# Nanobody variants against an RNA-binding S4 domain-containing protein

The target was an RNA-binding S4 domain-containing protein from unclassified candidate division Zixibacteria.

Target sequence: MRIDRYLSVARIFKSRSLAAEAASSSMVYIDNMPAKPSKEVRAGMIVEIDTPRFYKKIRILLSPRGNVGKKEAAALFELMEERTKN

Starting nanobody, numbered sequentially: QLQLVESGGGLVQPGGSLRLSCEASGFTGWLDHMLWYRQAPGKQRELVAYILYDGTARYADSVKGRFTISRDNAKNTVYLQMNSLRPEDTAIYYCVTLNERGSGPNHYWGKGTPVTVSS

Computed backbone of the complex, before any changes:
């Protein structure tokens, strides 16, 4: 699954377009390297999302085949670090 | 104070089976997410399986078809049936739950139960 889709399915972004825009703007890092929206994800990857509104560091636990419900989306990743920005 | 207590680990030969249990206590309400993680020496922790309160279950690709997660909500207990065990399944297995309050899910870990698969 592409990182832009994954971040939307995991409900870290409200839409795939927002996730793709964040990645295209160098706000998304996978294993300390900037990620293009098309980067394929797999379990164990460390993702950092650093936007003007928040910072999150996650470990990918599972890459689903498609959309999942909100409760299941919370189990797709391990939240390692998070900060709200103001 | 939330407590997660794993049991059922041990030494087993390749091809063998083990059944892990995790009993949860010290929480208010109910626990939606029950997960099994494992961590082998020198490796990062990885998800094995999770199960939701409604019985929805998912598995890591490395254990699909060999492991089965289940839960008994009346006993606040989650199980991991591990069949066709391989040396690469050797790890400490942790019971984990999530709290979705605040800014995101917080993971709460049990003490772990060691599993060794060796010929």
């Amino acid at each position: 699954m592409r990182i832009d889709r994954y971040l939307s399915v995991a409900r870290i972004f409200k839409s795939r377009s927002l996730a793709a825009e964040a990645a295209s703007s160098s706000m998304v890092y996978i294993d300390n390297m900037p990620a293009k929206p098309s980067k394929e994800v797999r379990a164990g990857m460390i993702v950092e999302i650093d936007t003007p509104r928040f910072y999150k560091k996650i470990r990918i636990l599972l890459s689903p085949r498609g959309n999942v419900g909100k409760k299941e989306a919370a189990a797709l990743f391990e939240l390692m670090e998070e900060r709200t920005k103001n | 104070q939330l407590q997660l207590v794993e049991s059922g680990g041990g030494l087993v030969q390749p091809g063998g089976s083990l059944r892990l249990s995790c009993e949860a206590s010290g929480f208010t309400g109910w626990l939606d997410h029950m997960l099994w993680y494992r961590q082998a020496p020198g490796k990062q922790r990885e998800l094995v399986a999770y199960i939701l309160y409604d019985g929805t279950a998912r598995y890591a690709d490395s254990v699909k078809g060999r492991f089965t997660i289940s839960r008994d909500n009346a006993k606040n207990t989650v199980y991991l049936q591990m069949n066709s065990l391989r040396p690469e399944d050797t790890a400490i297995y942790y019971c984990v739950t999530l709290n979705e309050r605040g800014s995101g899910p917080n993971h709460y870990w049990g003490k772990g139960t060691p599993v060794t698969v060796s010929s």

All structures and binding effects were predicted from computer models of the interface, not measured.

## Arginine 58 to phenylalanine and glycine 104 to histidine

These mutations, applied to the starting nanobody, yielded a far looser predicted binder. In CDR2, Arg58 had formed a salt bridge with target Glu72, which phenylalanine cannot do, while Gly104 in CDR3 had only grazed target Leu79 and Glu82. The design could not be placed reliably on the target, and neither mutation could be blamed separately.

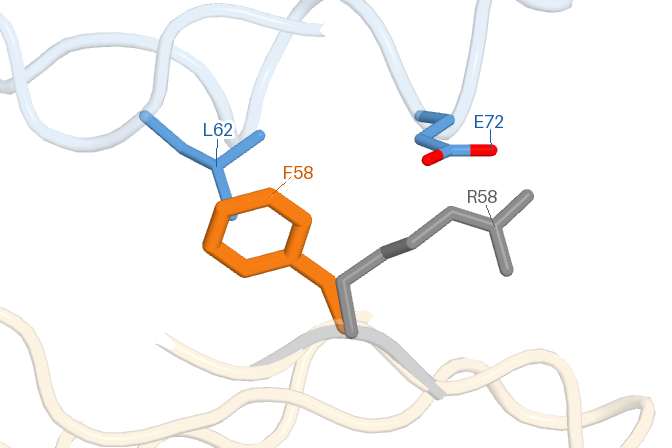
Arginine 58 to phenylalanine, overlaid on the earlier pose, with the old side chain gray, the new one orange and target Leu62 and Glu72 blue. Here and below, any dashes link polar atoms that lie close in one sampled model; the description keeps to bonds found in a majority of the models.

## Glycine 104 to threonine

This mutant was expected to bind less avidly than the incumbent, still the starting nanobody. Threonine brushed target Leu79 and Glu82 just as glycine had, so the contacts did not explain the loss.

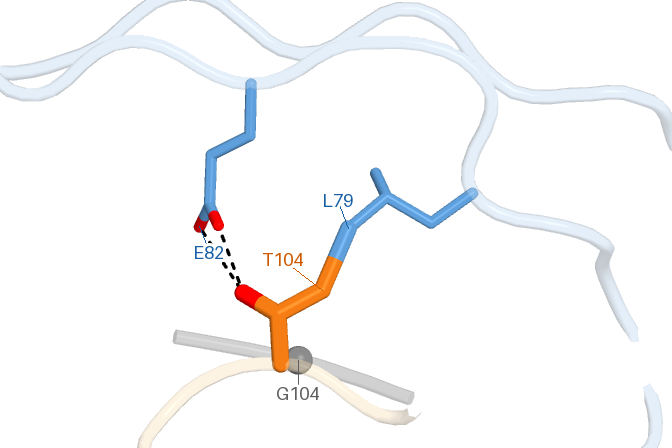
Glycine 104 to threonine, with target Leu79 and Glu82.

## Glutamate 100 to phenylalanine and glycine 104 to threonine

With both mutations in place, predicted binding rose, and this design became the incumbent. Phe100 in CDR3 lay against target Ala74, as glutamate had. Thr104 remained peripheral, and binder Leu52 lost contact with target Lys71. Because Thr104 alone had been unfavorable, the gain probably came from Phe100, whose nonpolar ring should suit an alanine methyl group better than a carboxylate does.

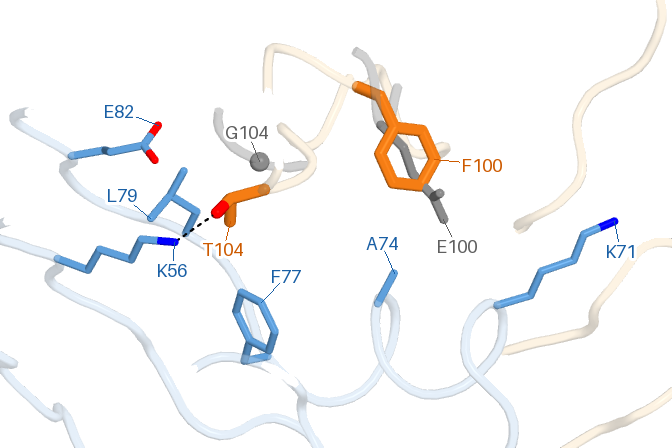
Glutamate 100 to phenylalanine and glycine 104 to threonine, with target residues including Ala74, Phe77, Leu79 and Glu82.

## Histidine 33 to glutamate

Against the incumbent, this design was far weaker in predicted binding. His33 in CDR1 had rested against target Lys71 and hydrogen-bonded to its backbone, whereas the mutant had no dependable pose. Glutamate might seem a good partner for lysine, but it lacks histidine's ring and hydrogen-bond donor and may have been repelled by target Glu72.

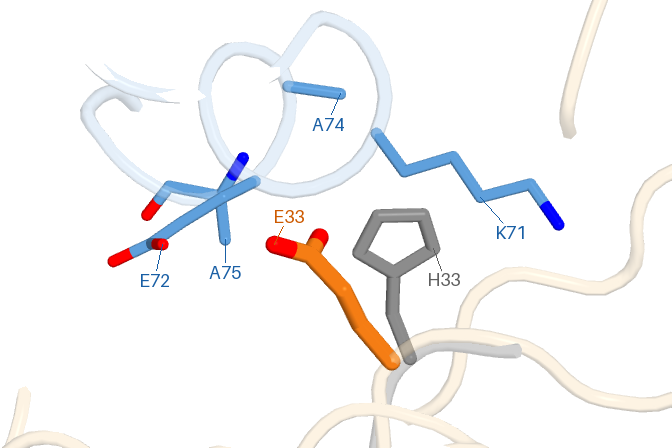
Histidine 33 to glutamate, overlaid on the earlier pose, with target Lys71, Glu72, Ala74 and Ala75.

## Tyrosine 50 to serine and proline 105 to alanine

Together these mutations yielded a much looser binder in the model. Tyr50 in CDR2 had covered target Glu72 and Ala75 and hydrogen-bonded to Glu72, while Pro105 in CDR3 had scarcely reached target Leu79. No reliable complex emerged. Losing the aromatic ring was a plausible cause, although a more flexible CDR3 could also have contributed.

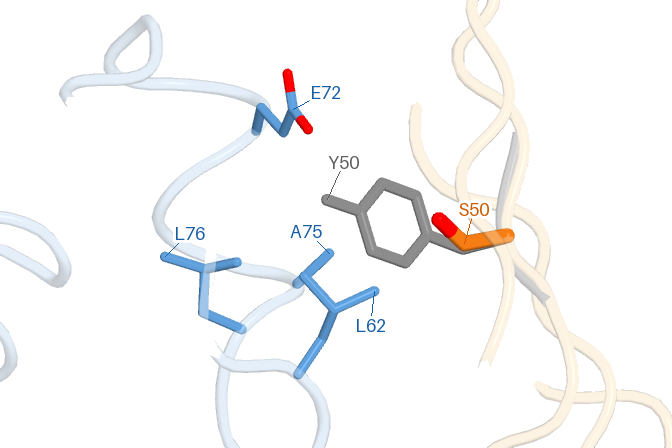
Tyrosine 50 to serine, overlaid on the earlier pose, with target Leu62, Glu72, Ala75 and Leu76.

## Leucine 98 to phenylalanine and threonine 104 to histidine

The double mutant was expected to bind far less avidly than the incumbent. Leu98 in CDR3 had sat against target Ala74, and Thr104 had skimmed target Leu79 and Glu82. The bulkier replacements may have crowded the interface, but their placement was uncertain. His104 had now appeared in two poor designs, though never alone.

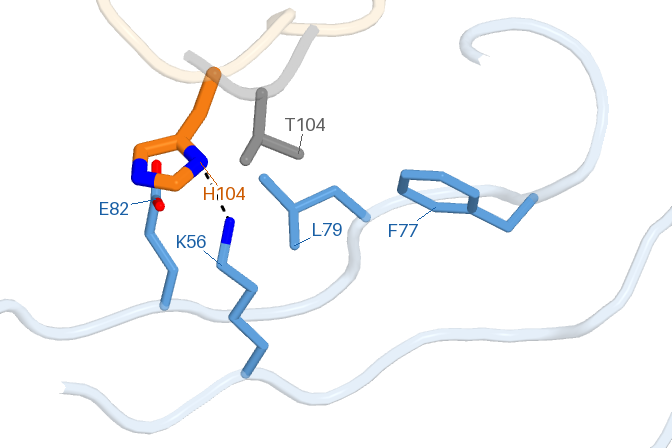
Threonine 104 to histidine, with target Lys56, Phe77, Leu79 and Glu82.

## Aspartate 32 to glutamate

With glutamate at this CDR1 position, computed binding rose, and the mutation was carried forward. Asp32 had formed a salt bridge with target Lys71 in the incumbent. Glu32 kept that bridge and also packed against the lysine, suggesting that the extra methylene group allowed a better fit with the same charge.

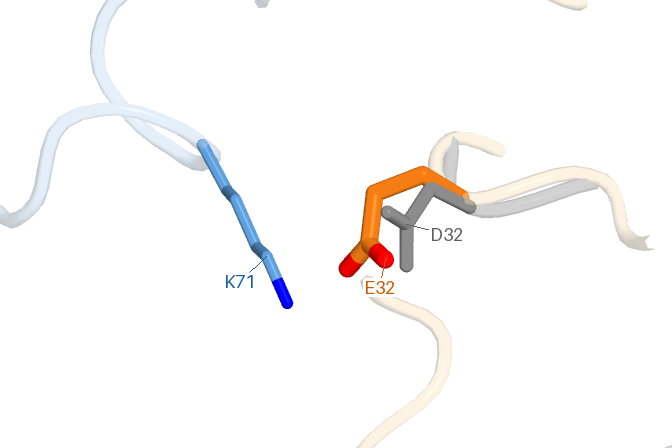
Aspartate 32 to glutamate, with target Lys71.

## Asparagine 99 to valine

Compared with the incumbent, this design was predicted to be stronger, and it took over. Neither side chain at this CDR3 position made a persistent target contact, so the contacts offered no explanation. The branched valine may have steadied the loop between binder Leu98 and Phe100.

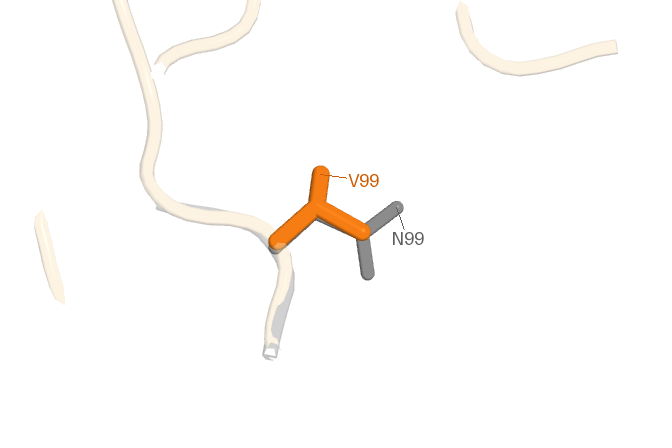
Asparagine 99 to valine, with no target residue near enough to be drawn.

## Glutamate 32 to arginine

This mutation yielded a far looser predicted binder. Glu32 had both packed against and paired with target Lys71, but the mutant could not be positioned with confidence. Reversing the charge probably turned that attraction into repulsion.

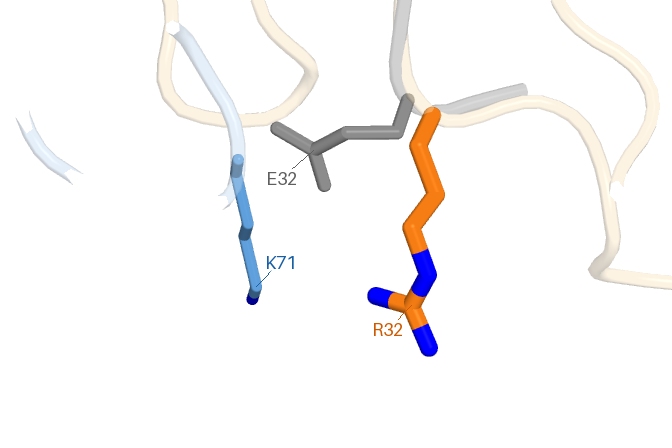
Glutamate 32 to arginine, with target Lys71.

## Leucine 98 to glutamine

The glutamine mutant was expected to bind much less avidly than the incumbent. Leucine's packing against target Ala74 gave way to a hydrogen bond with that residue's backbone, and framework Gln44 lost its hydrogen bond to the backbone of target Gly44. The new polar contact apparently did not repay these losses.

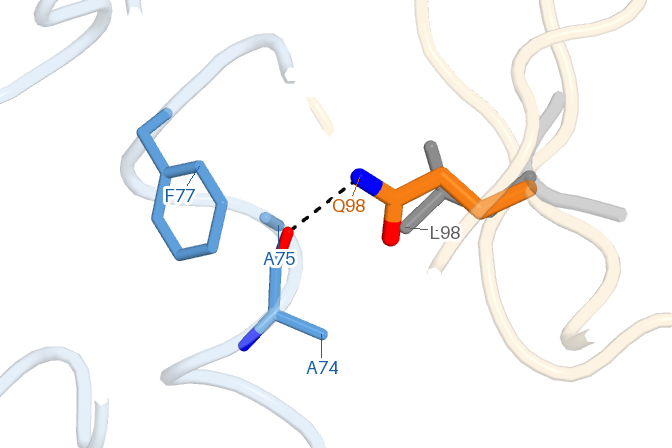
Leucine 98 to glutamine, with target Ala74, Ala75 and Phe77.

## Tyrosine 50 to phenylalanine and arginine 58 to glutamate

With this pair in place, modelled binding fell sharply. Both original residues had touched target Leu62 and engaged target Glu72, Tyr50 through a hydrogen bond and Arg58 through a salt bridge. The design, which had no trustworthy pose, lacked both interacting groups and presumably brought a negative charge near Glu72. This comparison alone could not apportion the loss.

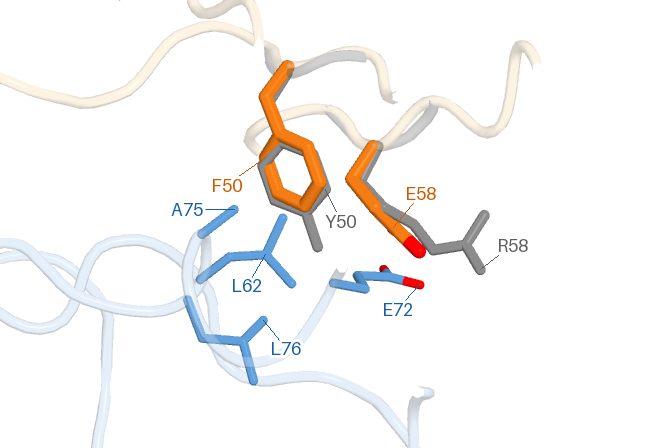
Tyrosine 50 to phenylalanine and arginine 58 to glutamate, overlaid on the earlier pose, with target Leu62, Glu72, Ala75 and Leu76.

## Tyrosine 50 to alanine

Applied alone, this mutation yielded a far looser predicted binder. Tyr50 had spanned target Leu62, Glu72 and Ala75, a surface that a methyl group could hardly cover, and no convincing complex was obtained. The tyrosine therefore appeared important, whether through its ring or its hydroxyl.

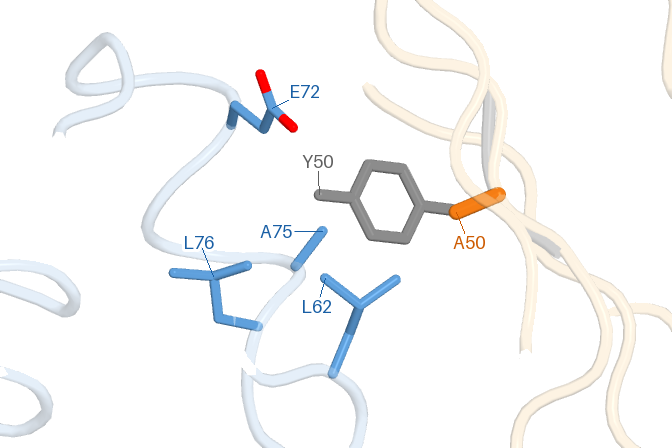
Tyrosine 50 to alanine, overlaid on the earlier pose, with target Leu62, Glu72, Ala75 and Leu76.

## Glutamate 32 to aspartate and tyrosine 50 to phenylalanine

This mutant was expected to bind about as well as the incumbent, which was retained. Asp32 kept the packing and salt bridge with target Lys71, and binder Leu52 regained contact with that lysine. Phe50 lost the hydrogen bond but still covered target Leu62, Glu72 and Ala75.

Although the two mutations could have offset each other, the ring at position 50 seemed to matter more than the hydroxyl. By inference, arginine 58 to glutamate was the likelier cause of the loss in the earlier Phe50 design.

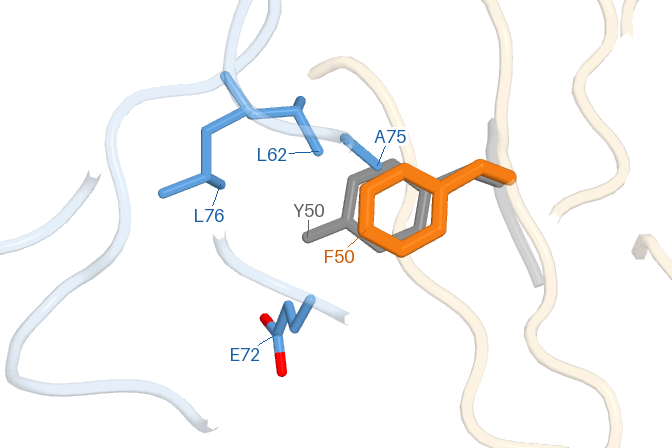
Tyrosine 50 to phenylalanine, with target Leu62, Glu72, Ala75 and Leu76.

## Leucine 52 to phenylalanine and proline 105 to leucine

With these mutations in place, predicted binding fell steeply. In the incumbent, Leu52 in CDR2 had leaned on target Glu72, and Pro105 on target Phe77. The mutant's placement was unreliable, leaving crowding at position 52, a reshaped CDR3 or both as possible causes.

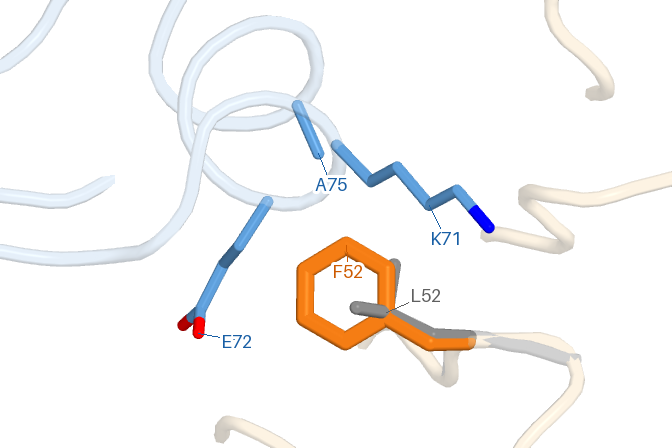
Leucine 52 to phenylalanine, overlaid on the earlier pose, with target Lys71, Glu72 and Ala75.

## Glutamate 32 to isoleucine

Against the incumbent, this design was computed to be far weaker. Isoleucine could not reproduce the salt bridge to target Lys71, and no well-defined pose resulted. Since neutral and positive replacements both fared badly, the position appeared to need a negative charge.

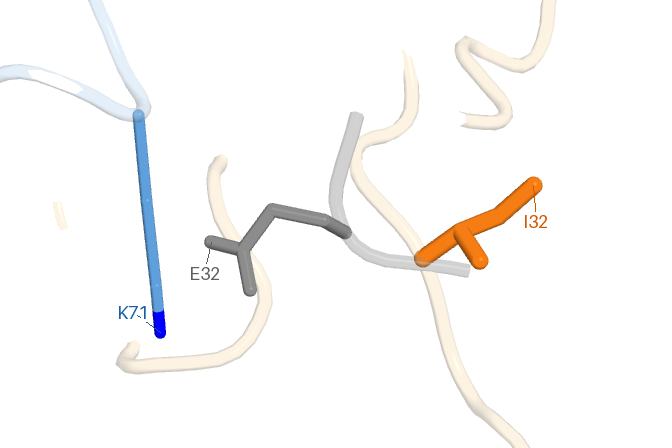
Glutamate 32 to isoleucine, with target Lys71.

## Asparagine 106 to isoleucine

This mutation yielded a binder predicted to be roughly equivalent to the incumbent, and it was not kept. Asn106 in CDR3 had only brushed target Leu79, and isoleucine made no lasting contact, consistent with a tolerant position at the edge of the interface.

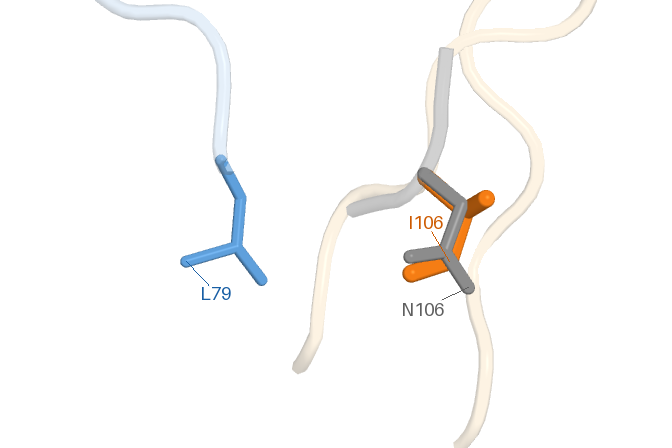
Asparagine 106 to isoleucine, with target Leu79.

## Retained mutations and target preferences

The best design combined aspartate 32 to glutamate, asparagine 99 to valine, glutamate 100 to phenylalanine and glycine 104 to threonine. It was predicted to bind far better than the start, with a confidently modelled interface.

Final sequence: QLQLVESGGGLVQPGGSLRLSCEASGFTGWLEHMLWYRQAPGKQRELVAYILYDGTARYADSVKGRFTISRDNAKNTVYLQMNSLRPEDTAIYYCVTLVFRGSTPNHYWGKGTPVTVSS

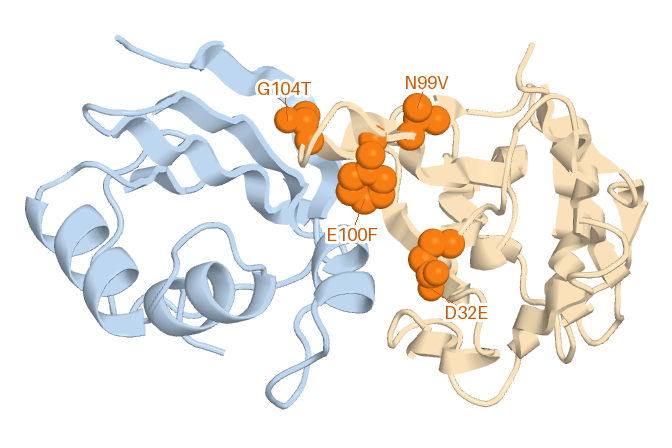
The final complex, with the target pale blue, the binder pale orange and side chains that differ from the start as orange spheres.

The predictions favored complementary charges along the target helix bearing Lys71 and Glu72: an acid at binder position 32, preferably glutamate, and probably arginine at 58. They also favored His33 against the Lys71 backbone, an aromatic ring at 50 over target Leu62, Glu72 and Ala75, and nonpolar Leu98 and Phe100 against target Ala74, with valine between them. Thr104 hydrogen-bonded to target Glu82 in the final model but showed no benefit alone.

The framework contacts went untested. Binder Tyr37 and Leu47 covered target Leu61, Gln44 hydrogen-bonded to target Gly44 and Arg59, and Arg45 paired with target Glu78.

In the binder, the predictions disfavored a positive or nonpolar residue at 32, glutamate at 33, a small side chain at 50 and glutamine at 98. Phenylalanine at 52 or 98, histidine at 104 and replacement of Arg58 or Pro105 also looked risky, although each was tested only alongside another mutation.